The starting design is a 79-residue minibinder modelled against a nucleotidyltransferase-like protein from Pseudomonadota.

Target sequence: MSLLRHAREMQLPDWYIAAGAIRNTVWDRLHDYPGGSSYSDVDLIYFAAARSGSGGDRAIEACLNRATPGFVWEVVNQARVHEWYEQDFGVPLRPLLSSEDGMSFWPETATAVGVRLEDDDSLTIAAPLGLQDLFDLRLRWNDRQASYEIFQRRVEKKCFLARWPRLTLVDQPRRHG

Starting binder sequence: HLLKLLLQRLSYLAAIIASDDEEEYEEVFRRLKENRREVEEAREELRRRGEYSEEEDERRSADIYRVRYDPETGQYVIQ

The predicted pose of the binder on its target:
Amino acid sequence: MSLLRHAREMQLPDWYIAAGAIRNTVWDRLHDYPGGSSYSDVDLIYFAAARSGSGGDRAIEACLNRATPGFVWEVVNQARVHEWYEQDFGVPLRPLLSSEDGMSFWPETATAVGVRLEDDDSLTIAAPLGLQDLFDLRLRWNDRQASYEIFQRRVEKKCFLARWPRLTLVDQPRRHG
Amino acid sequence: HLLKLLLQRLSYLAAIIASDDEEEYEEVFRRLKENRREVEEAREELRRRGEYSEEEDERRSADIYRVRYDPETGQYVIQ
Repeated sequence: MSLLRHAREMQLPDWYIAAGAIRNTVWDRLHDYPGGSSYSDVDLIYFAAARSGSGGDRAIEACLNRATPGFVWEVVNQARVHEWYEQDFGVPLRPLLSSEDGMSFWPETATAVGVRLEDDDSLTIAAPLGLQDLFDLRLRWNDRQASYEIFQRRVEKKCFLARWPRLTLVDQPRRHG
Repeated sequence: HLLKLLLQRLSYLAAIIASDDEEEYEEVFRRLKENRREVEEAREELRRRGEYSEEEDERRSADIYRVRYDPETGQYVIQ
């Protein structure tokens, strides 16, 4: 809750905290590991189509890092991702339409969950790829944008299968209508 | 019904997000482990009938949800 309250105070358009920390907590607990935060990494996304928002990501990070010692915030304006995506990932990405649109292209489906705390303390949960892979321990390649090679490198870099051996790897492309 | 079991996962997710209390986490994950068993039983029943679709299973929770704590039920509920 306190991380969500700090993020809300930034008043960013279309903001979400990405569920990577929540994914880690869920998968740790379903493996009966000692409970804990996924440590200090917090991903905040938002969508501001105006260029005025692009210079502020680092300032927002600095503010949140000061307000929540022990956490490291990474802030990314989803309206600008297409400007650097091809350089980092080797394939073009169309300009995104929203933060939810950005989540729908993430390489593993279980992490494509975002949370916003509204002014009335209700929660908005965006799950453009569903919640079932998260809760069913499925590490699934999302083939909408990311190549299988990108997915594989992420799986190896994050050590998902070594950390969570009960995960089922789903690396076959789904057929879509 | 499988759909009801899958929608309960939103309530568990909201509690996981909102909770600062280790005892609350323990209770939520106890319920989640039972839910996972019940979901698999429901899926197996559908498979026996030839009615199971992985695509439909995935689609049932792919949305944007607004969720609020309901003090009458003690649970987070979809708005």

The binder's first helix lays nonpolar side chains on target Ile22, Ile125, Leu131 and Phe135. Its second helix covers target Arg29 and Leu30, and its third faces a charged patch around target Asp133 and Arg140. A binder strand pairs with the target backbone from Leu123 to Ala127.

All structures here, and all verdicts on whether binding rises, falls or holds, are computed rather than measured. Each step makes one or more substitutions in the template, the best binder so far.

Q: Glu22, on the binder's second helix, forms a salt bridge with target Arg29. What does Glu22 to Lys do?

A: The modelled interaction stays about the same, and the template is kept. Lysine finds no lasting partner on the target, which suggests that the salt bridge contributes little.

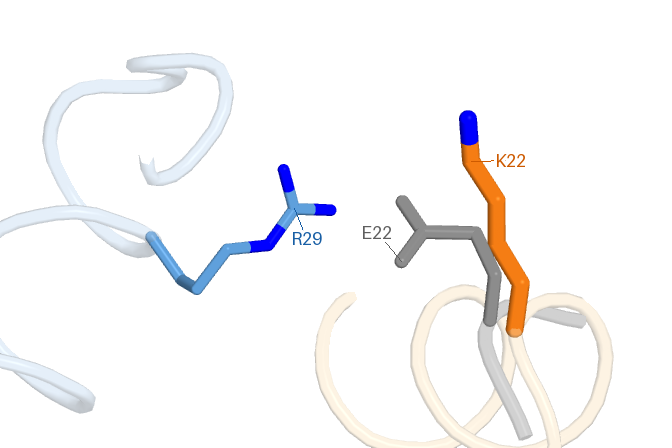
Glu22 to Lys beside target Arg29, with the old side chain gray, the new one orange and target residues blue. Dashes in these pictures mark polar contacts in a single prediction; some don't hold up in repeat predictions, and the text doesn't count them.

Q: On the first helix, binder Ile16 grazes target Ile22, Val26 and Phe135. How does Ile16 to Leu fare?

A: Predicted binding hardly moves, so isoleucine stays. Leucine brushes target Thr25, Val26 and Arg29, while binder Phe29 loses touch with target Val26. One marginal fit seems to replace another.

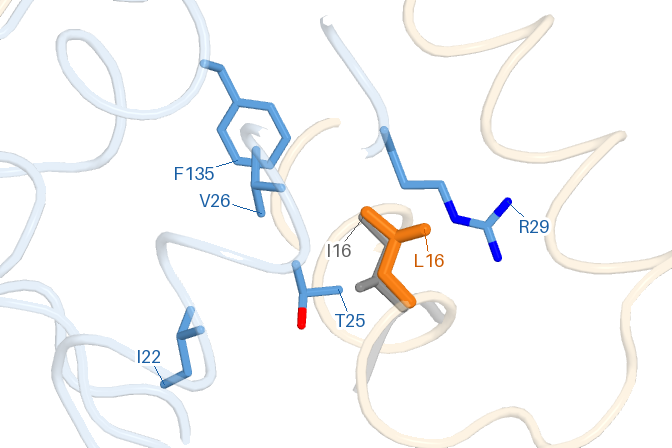
Ile16 to Leu among target Ile22, Thr25, Val26, Arg29 and Phe135.

Q: Binder Glu58, on the third helix, pairs with target Arg138, Arg140 and Arg174 but lies near the like-charged Asp133. Binder Ala62, in the following loop, rests on target Leu129. What comes of Glu58 to Tyr with Ala62 to Asn?

A: The modelled interaction is essentially unchanged, and neither is kept. Tyrosine lies against target Gln132, Asp133 and Arg174 and hydrogen-bonds to Asp133, Arg138 and Arg140, while asparagine only skims target Pro128. The new contacts may offset the lost ones.

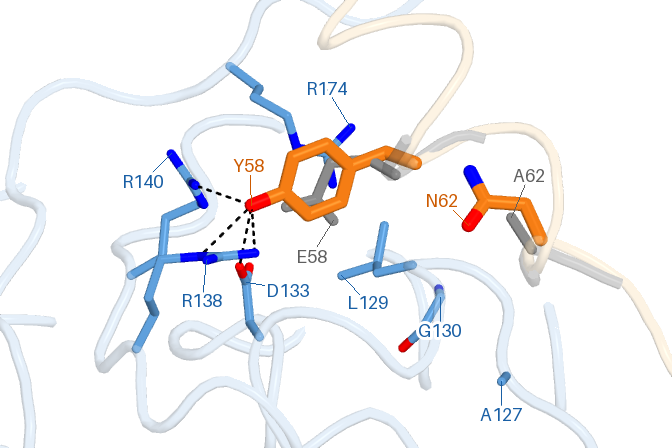
Glu58 to Tyr and Ala62 to Asn, with target Leu129, Asp133, Arg138, Arg140 and Arg174.

Q: On the first helix, binder Leu13 contacts target Ile125, Leu131 and Phe135, and binder Ile17 contacts target Ile22 and Val115. What follows from Leu13 to Tyr with Ile17 to Asn?

A: The modelled interaction gets weaker, and the pair is dropped. The variant cannot be placed reliably, so its contacts are unknown. A bulky ring and a polar amide could each disturb this hydrophobic patch, but their effects cannot be separated.

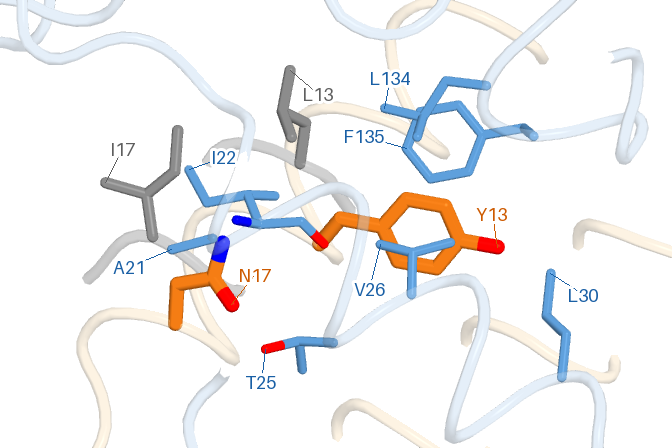
Leu13 to Tyr and Ile17 to Asn, laid onto the template's pose near target Ile22, Val26, Leu30 and Phe135.

Q: From the second helix, binder Arg36 touches target Leu30 and Leu137 and hydrogen-bonds to the backbone of target Phe135. What about Arg36 to Met?

A: Computed binding holds level, and arginine stays. Methionine retains only target Leu30. Elsewhere, binder Tyr76 reaches target Leu123, and binder Glu58 loses its bridge to target Arg140. Nonpolar contact may be much of what this position supplies.

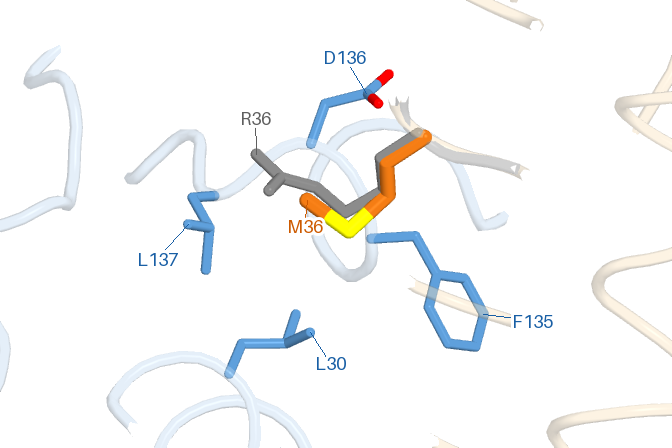
Arg36 to Met, with target Leu30, Phe135, Asp136 and Leu137.

Q: Binder Phe29, also on the second helix, leans on target Val26 and Arg29. What is the effect of Phe29 to Val?

A: The modelled interaction gets stronger, and this variant becomes the template. Valine touches only target Arg29, and a smaller side chain may let the helix settle more comfortably. Binder Tyr76 again meets target Leu123, though that contact came without benefit in the previous step.

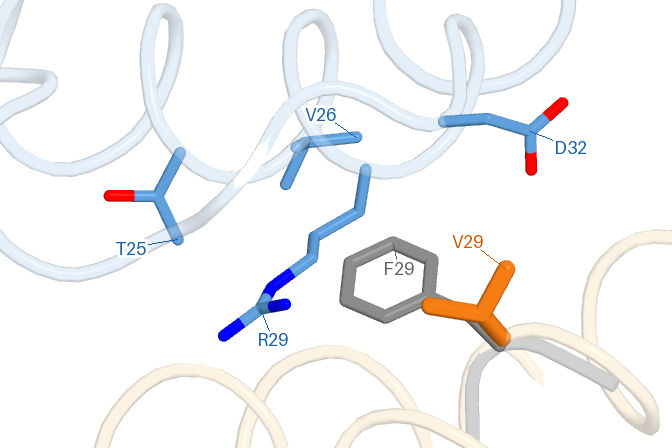
Phe29 to Val, with target Thr25, Val26, Arg29 and Asp32.

Q: In this template, Leu10 on the binder's first helix sits against target Ile125 and Leu131. How does Leu10 to Met compare?

A: It weakens the modelled interaction, so leucine is retained. Methionine meets the same residues, but contacts shift elsewhere. Target Ile22 trades binder Ile17 for Leu13, binder Ala18 gains target Met1, and binder Arg66 and Val67 lose packing against target Ser122 and Leu123, respectively. The longer side chain may unsettle the strand.

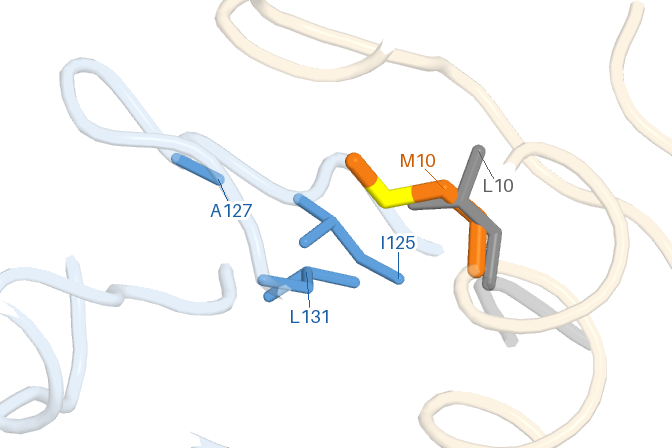
Leu10 to Met, with target Ile125, Ala127 and Leu131.

Q: Binder Arg9, on the first helix, hydrogen-bonds to target Gln132, lies on target Phe135 and forms a salt bridge with target Asp136. What happens with Arg9 to Lys?

A: The modelled interaction gets far weaker, and arginine stays. No trustworthy arrangement of the complex emerges. Since lysine preserves the charge, the position probably depends on arginine's reach and its flat, hydrogen-bonding guanidinium group.

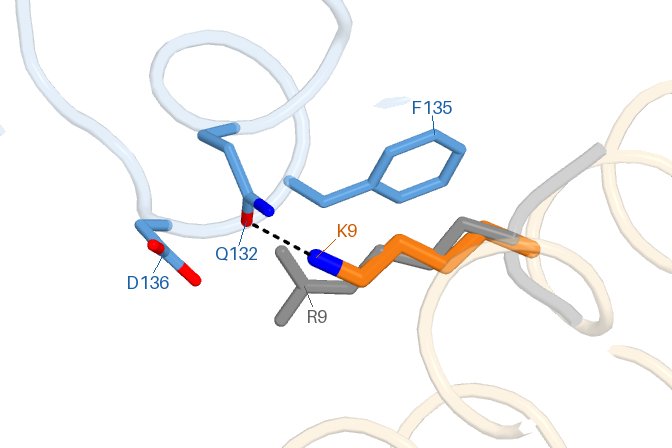
Arg9 to Lys, with target Gln132, Phe135 and Asp136.

Q: Binder Asp57, on the third helix, scarcely reaches target Gln132. What does Asp57 to Glu bring?

A: A stronger modelled interaction, so Glu57 joins the template. It too only grazes target Gln132, but binder Glu54 gains a salt bridge to target Arg140 and contact with Arg174, and binder Glu58 bridges to target Arg144. Binder Glu40 no longer sits near the like-charged target Asp136, while binder Leu6 and Arg9 let go of target Gln132. The benefit may be indirect, through better charge pairing.

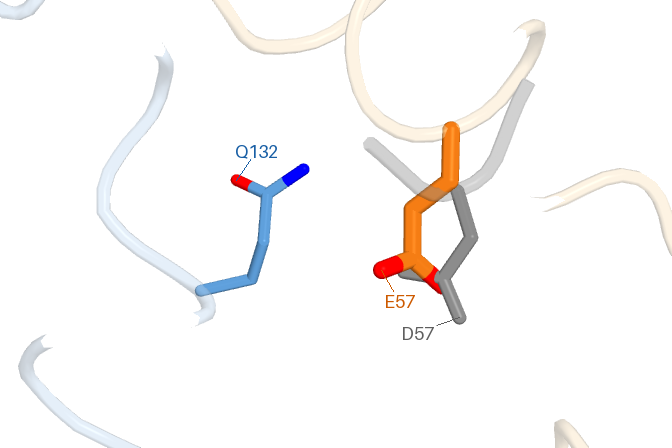
Asp57 to Glu beside target Gln132.

Q: On the strand, binder Arg68 forms a salt bridge with target Asp120 and touches target Ser122. How does Arg68 to Met turn out?

A: Predicted binding is much as before, and the template stands. Methionine rests against both residues, and binder Tyr76 picks up target Leu123. The charge here appears dispensable.

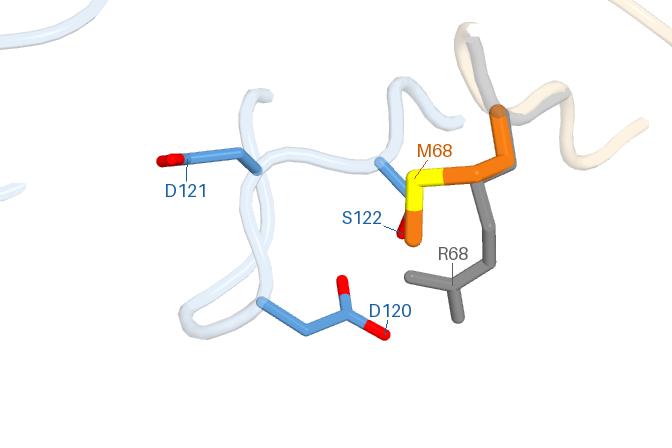
Arg68 to Met, with target Asp120, Asp121 and Ser122.

Q: Binder Asp63 begins the strand with a backbone hydrogen bond to target Ala127. What results from Asp63 to Gly?

A: The modelled interaction strengthens, and glycine is carried forward. The same backbone bond persists, so the contacts do not explain the gain. Greater backbone freedom or removal of an unpaired charge might contribute.

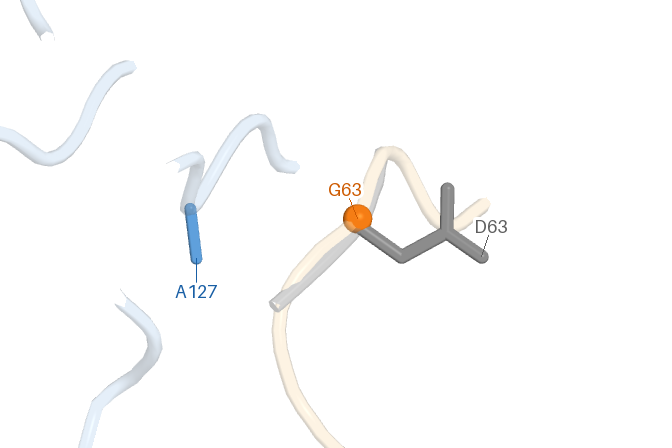
Asp63 to Gly beside target Ala127.

Q: Binder Ile16 now brushes target Thr25 and Arg29, while binder Glu58 touches target Leu129 and pairs with target Arg144 and Arg174. What do Ile16 to Leu and Glu58 to Arg do together?

A: They make the modelled interaction stronger, and both enter the template. Arginine lies on target Leu129, hydrogen-bonds to its backbone and bridges to target Asp133, though it nears the positive target Arg140. Leucine lightly touches target Thr25, Val26 and Arg29. Binder Leu13 gains target Ile22 and binder Ile17 gains target Thr25, while binder Glu54 leaves target Arg174 and approaches Asp133. Leucine alone made little difference earlier, which hints at a role for arginine, but on this template neither is isolated.

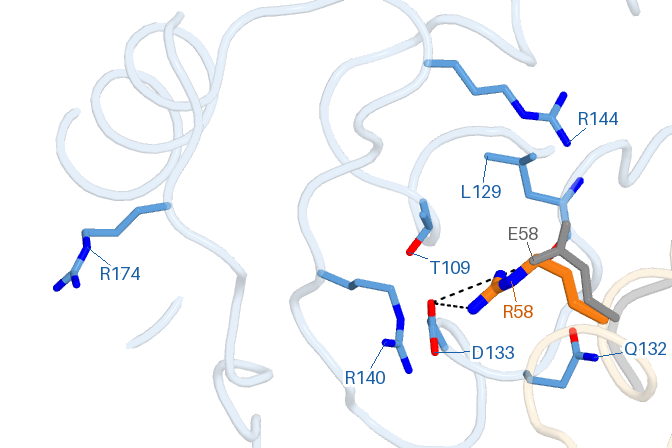
Glu58 to Arg, with target Leu129, Asp133, Arg140, Arg144 and Arg174.

Q: Binder Ile17 contacts target Ile22 and Thr25 and shares a backbone hydrogen bond with target Met1. What about Ile17 to Val?

A: The modelled interaction remains comparable, so isoleucine is kept. Valine preserves the backbone bond and meets target Val115 instead. Either branched, nonpolar side chain seems to suit this patch.

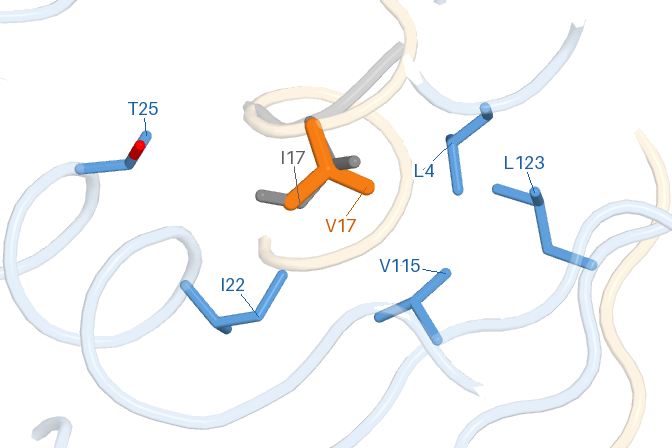
Ile17 to Val, with target Leu4, Ile22, Thr25, Val115 and Leu123.

Q: Binder Tyr25, on the second helix, lies against target Arg29. How does Tyr25 to Leu fare?

A: The modelled interaction gets stronger, and Leu25 is adopted. It touches the same target residue, leaving the cause unclear. As at binder position 29, a smaller aliphatic group may fit along the arginine more easily than a ring.

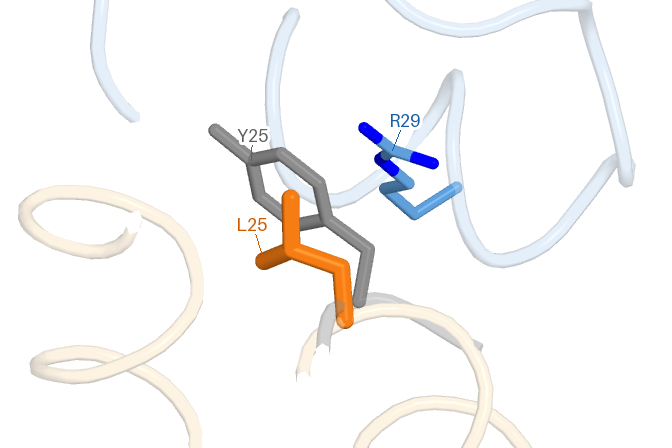
Tyr25 to Leu beside target Arg29.

Q: Binder Arg68 still pairs with target Asp120 and touches target Ser122. What follows from Arg68 to Ile?

A: There is no clear change in computed binding, and arginine remains. Isoleucine contacts only target Ser122. Like methionine, it suggests that this salt bridge matters little.

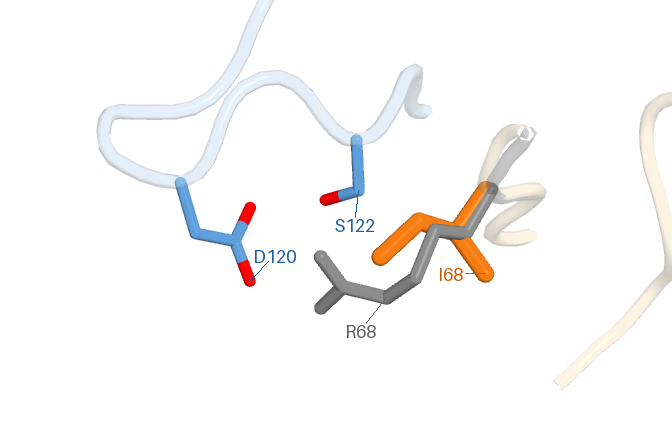
Arg68 to Ile, with target Asp120 and Ser122.

The best design overall carries Ile16 to Leu, Tyr25 to Leu, Phe29 to Val, Asp57 to Glu, Glu58 to Arg and Asp63 to Gly. Its modelled interaction is far stronger than the starting design's, and its interface is predicted with confidence.

Final binder sequence: HLLKLLLQRLSYLAALIASDDEEELEEVVRRLKENRREVEEAREELRRRGEYSEEEERRRSAGIYRVRYDPETGQYVIQ

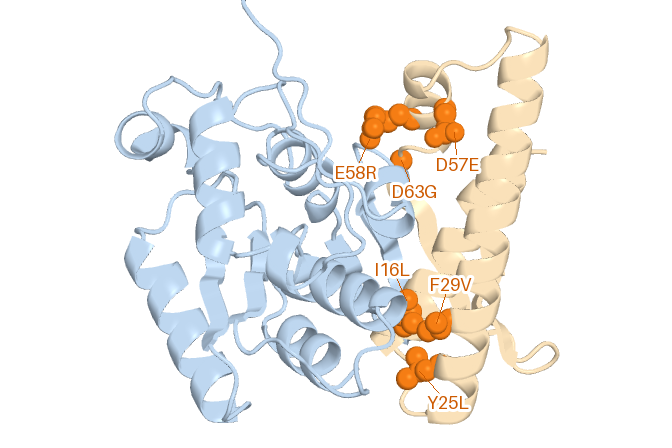
The whole final complex, with the target pale blue, the binder pale orange and side chains that differ from the start as orange spheres.

For this target, the predictions favor arginine at binder position 9, against target Phe135 and Asp136. Beside it they favor branched nonpolar residues, leucine at 10 and 13 and isoleucine or valine at 17, covering the patch around target Ile22, Ile125 and Leu131. Lysine at 9, methionine at 10, and tyrosine at 13 combined with asparagine at 17 are the choices to avoid.

Around target Arg29, the predictions prefer leucine at binder position 25 and valine at 29 to the original aromatic rings. On the third helix they favor glutamate at 57 and, in company with leucine at 16, an arginine at 58 that reaches target Leu129 and Asp133. The binder strand pairs through its backbone at 63, 65 and 67, with glycine preferred to aspartate at 63. The charges at binder positions 22, 36 and 68 can each be replaced with little predicted effect.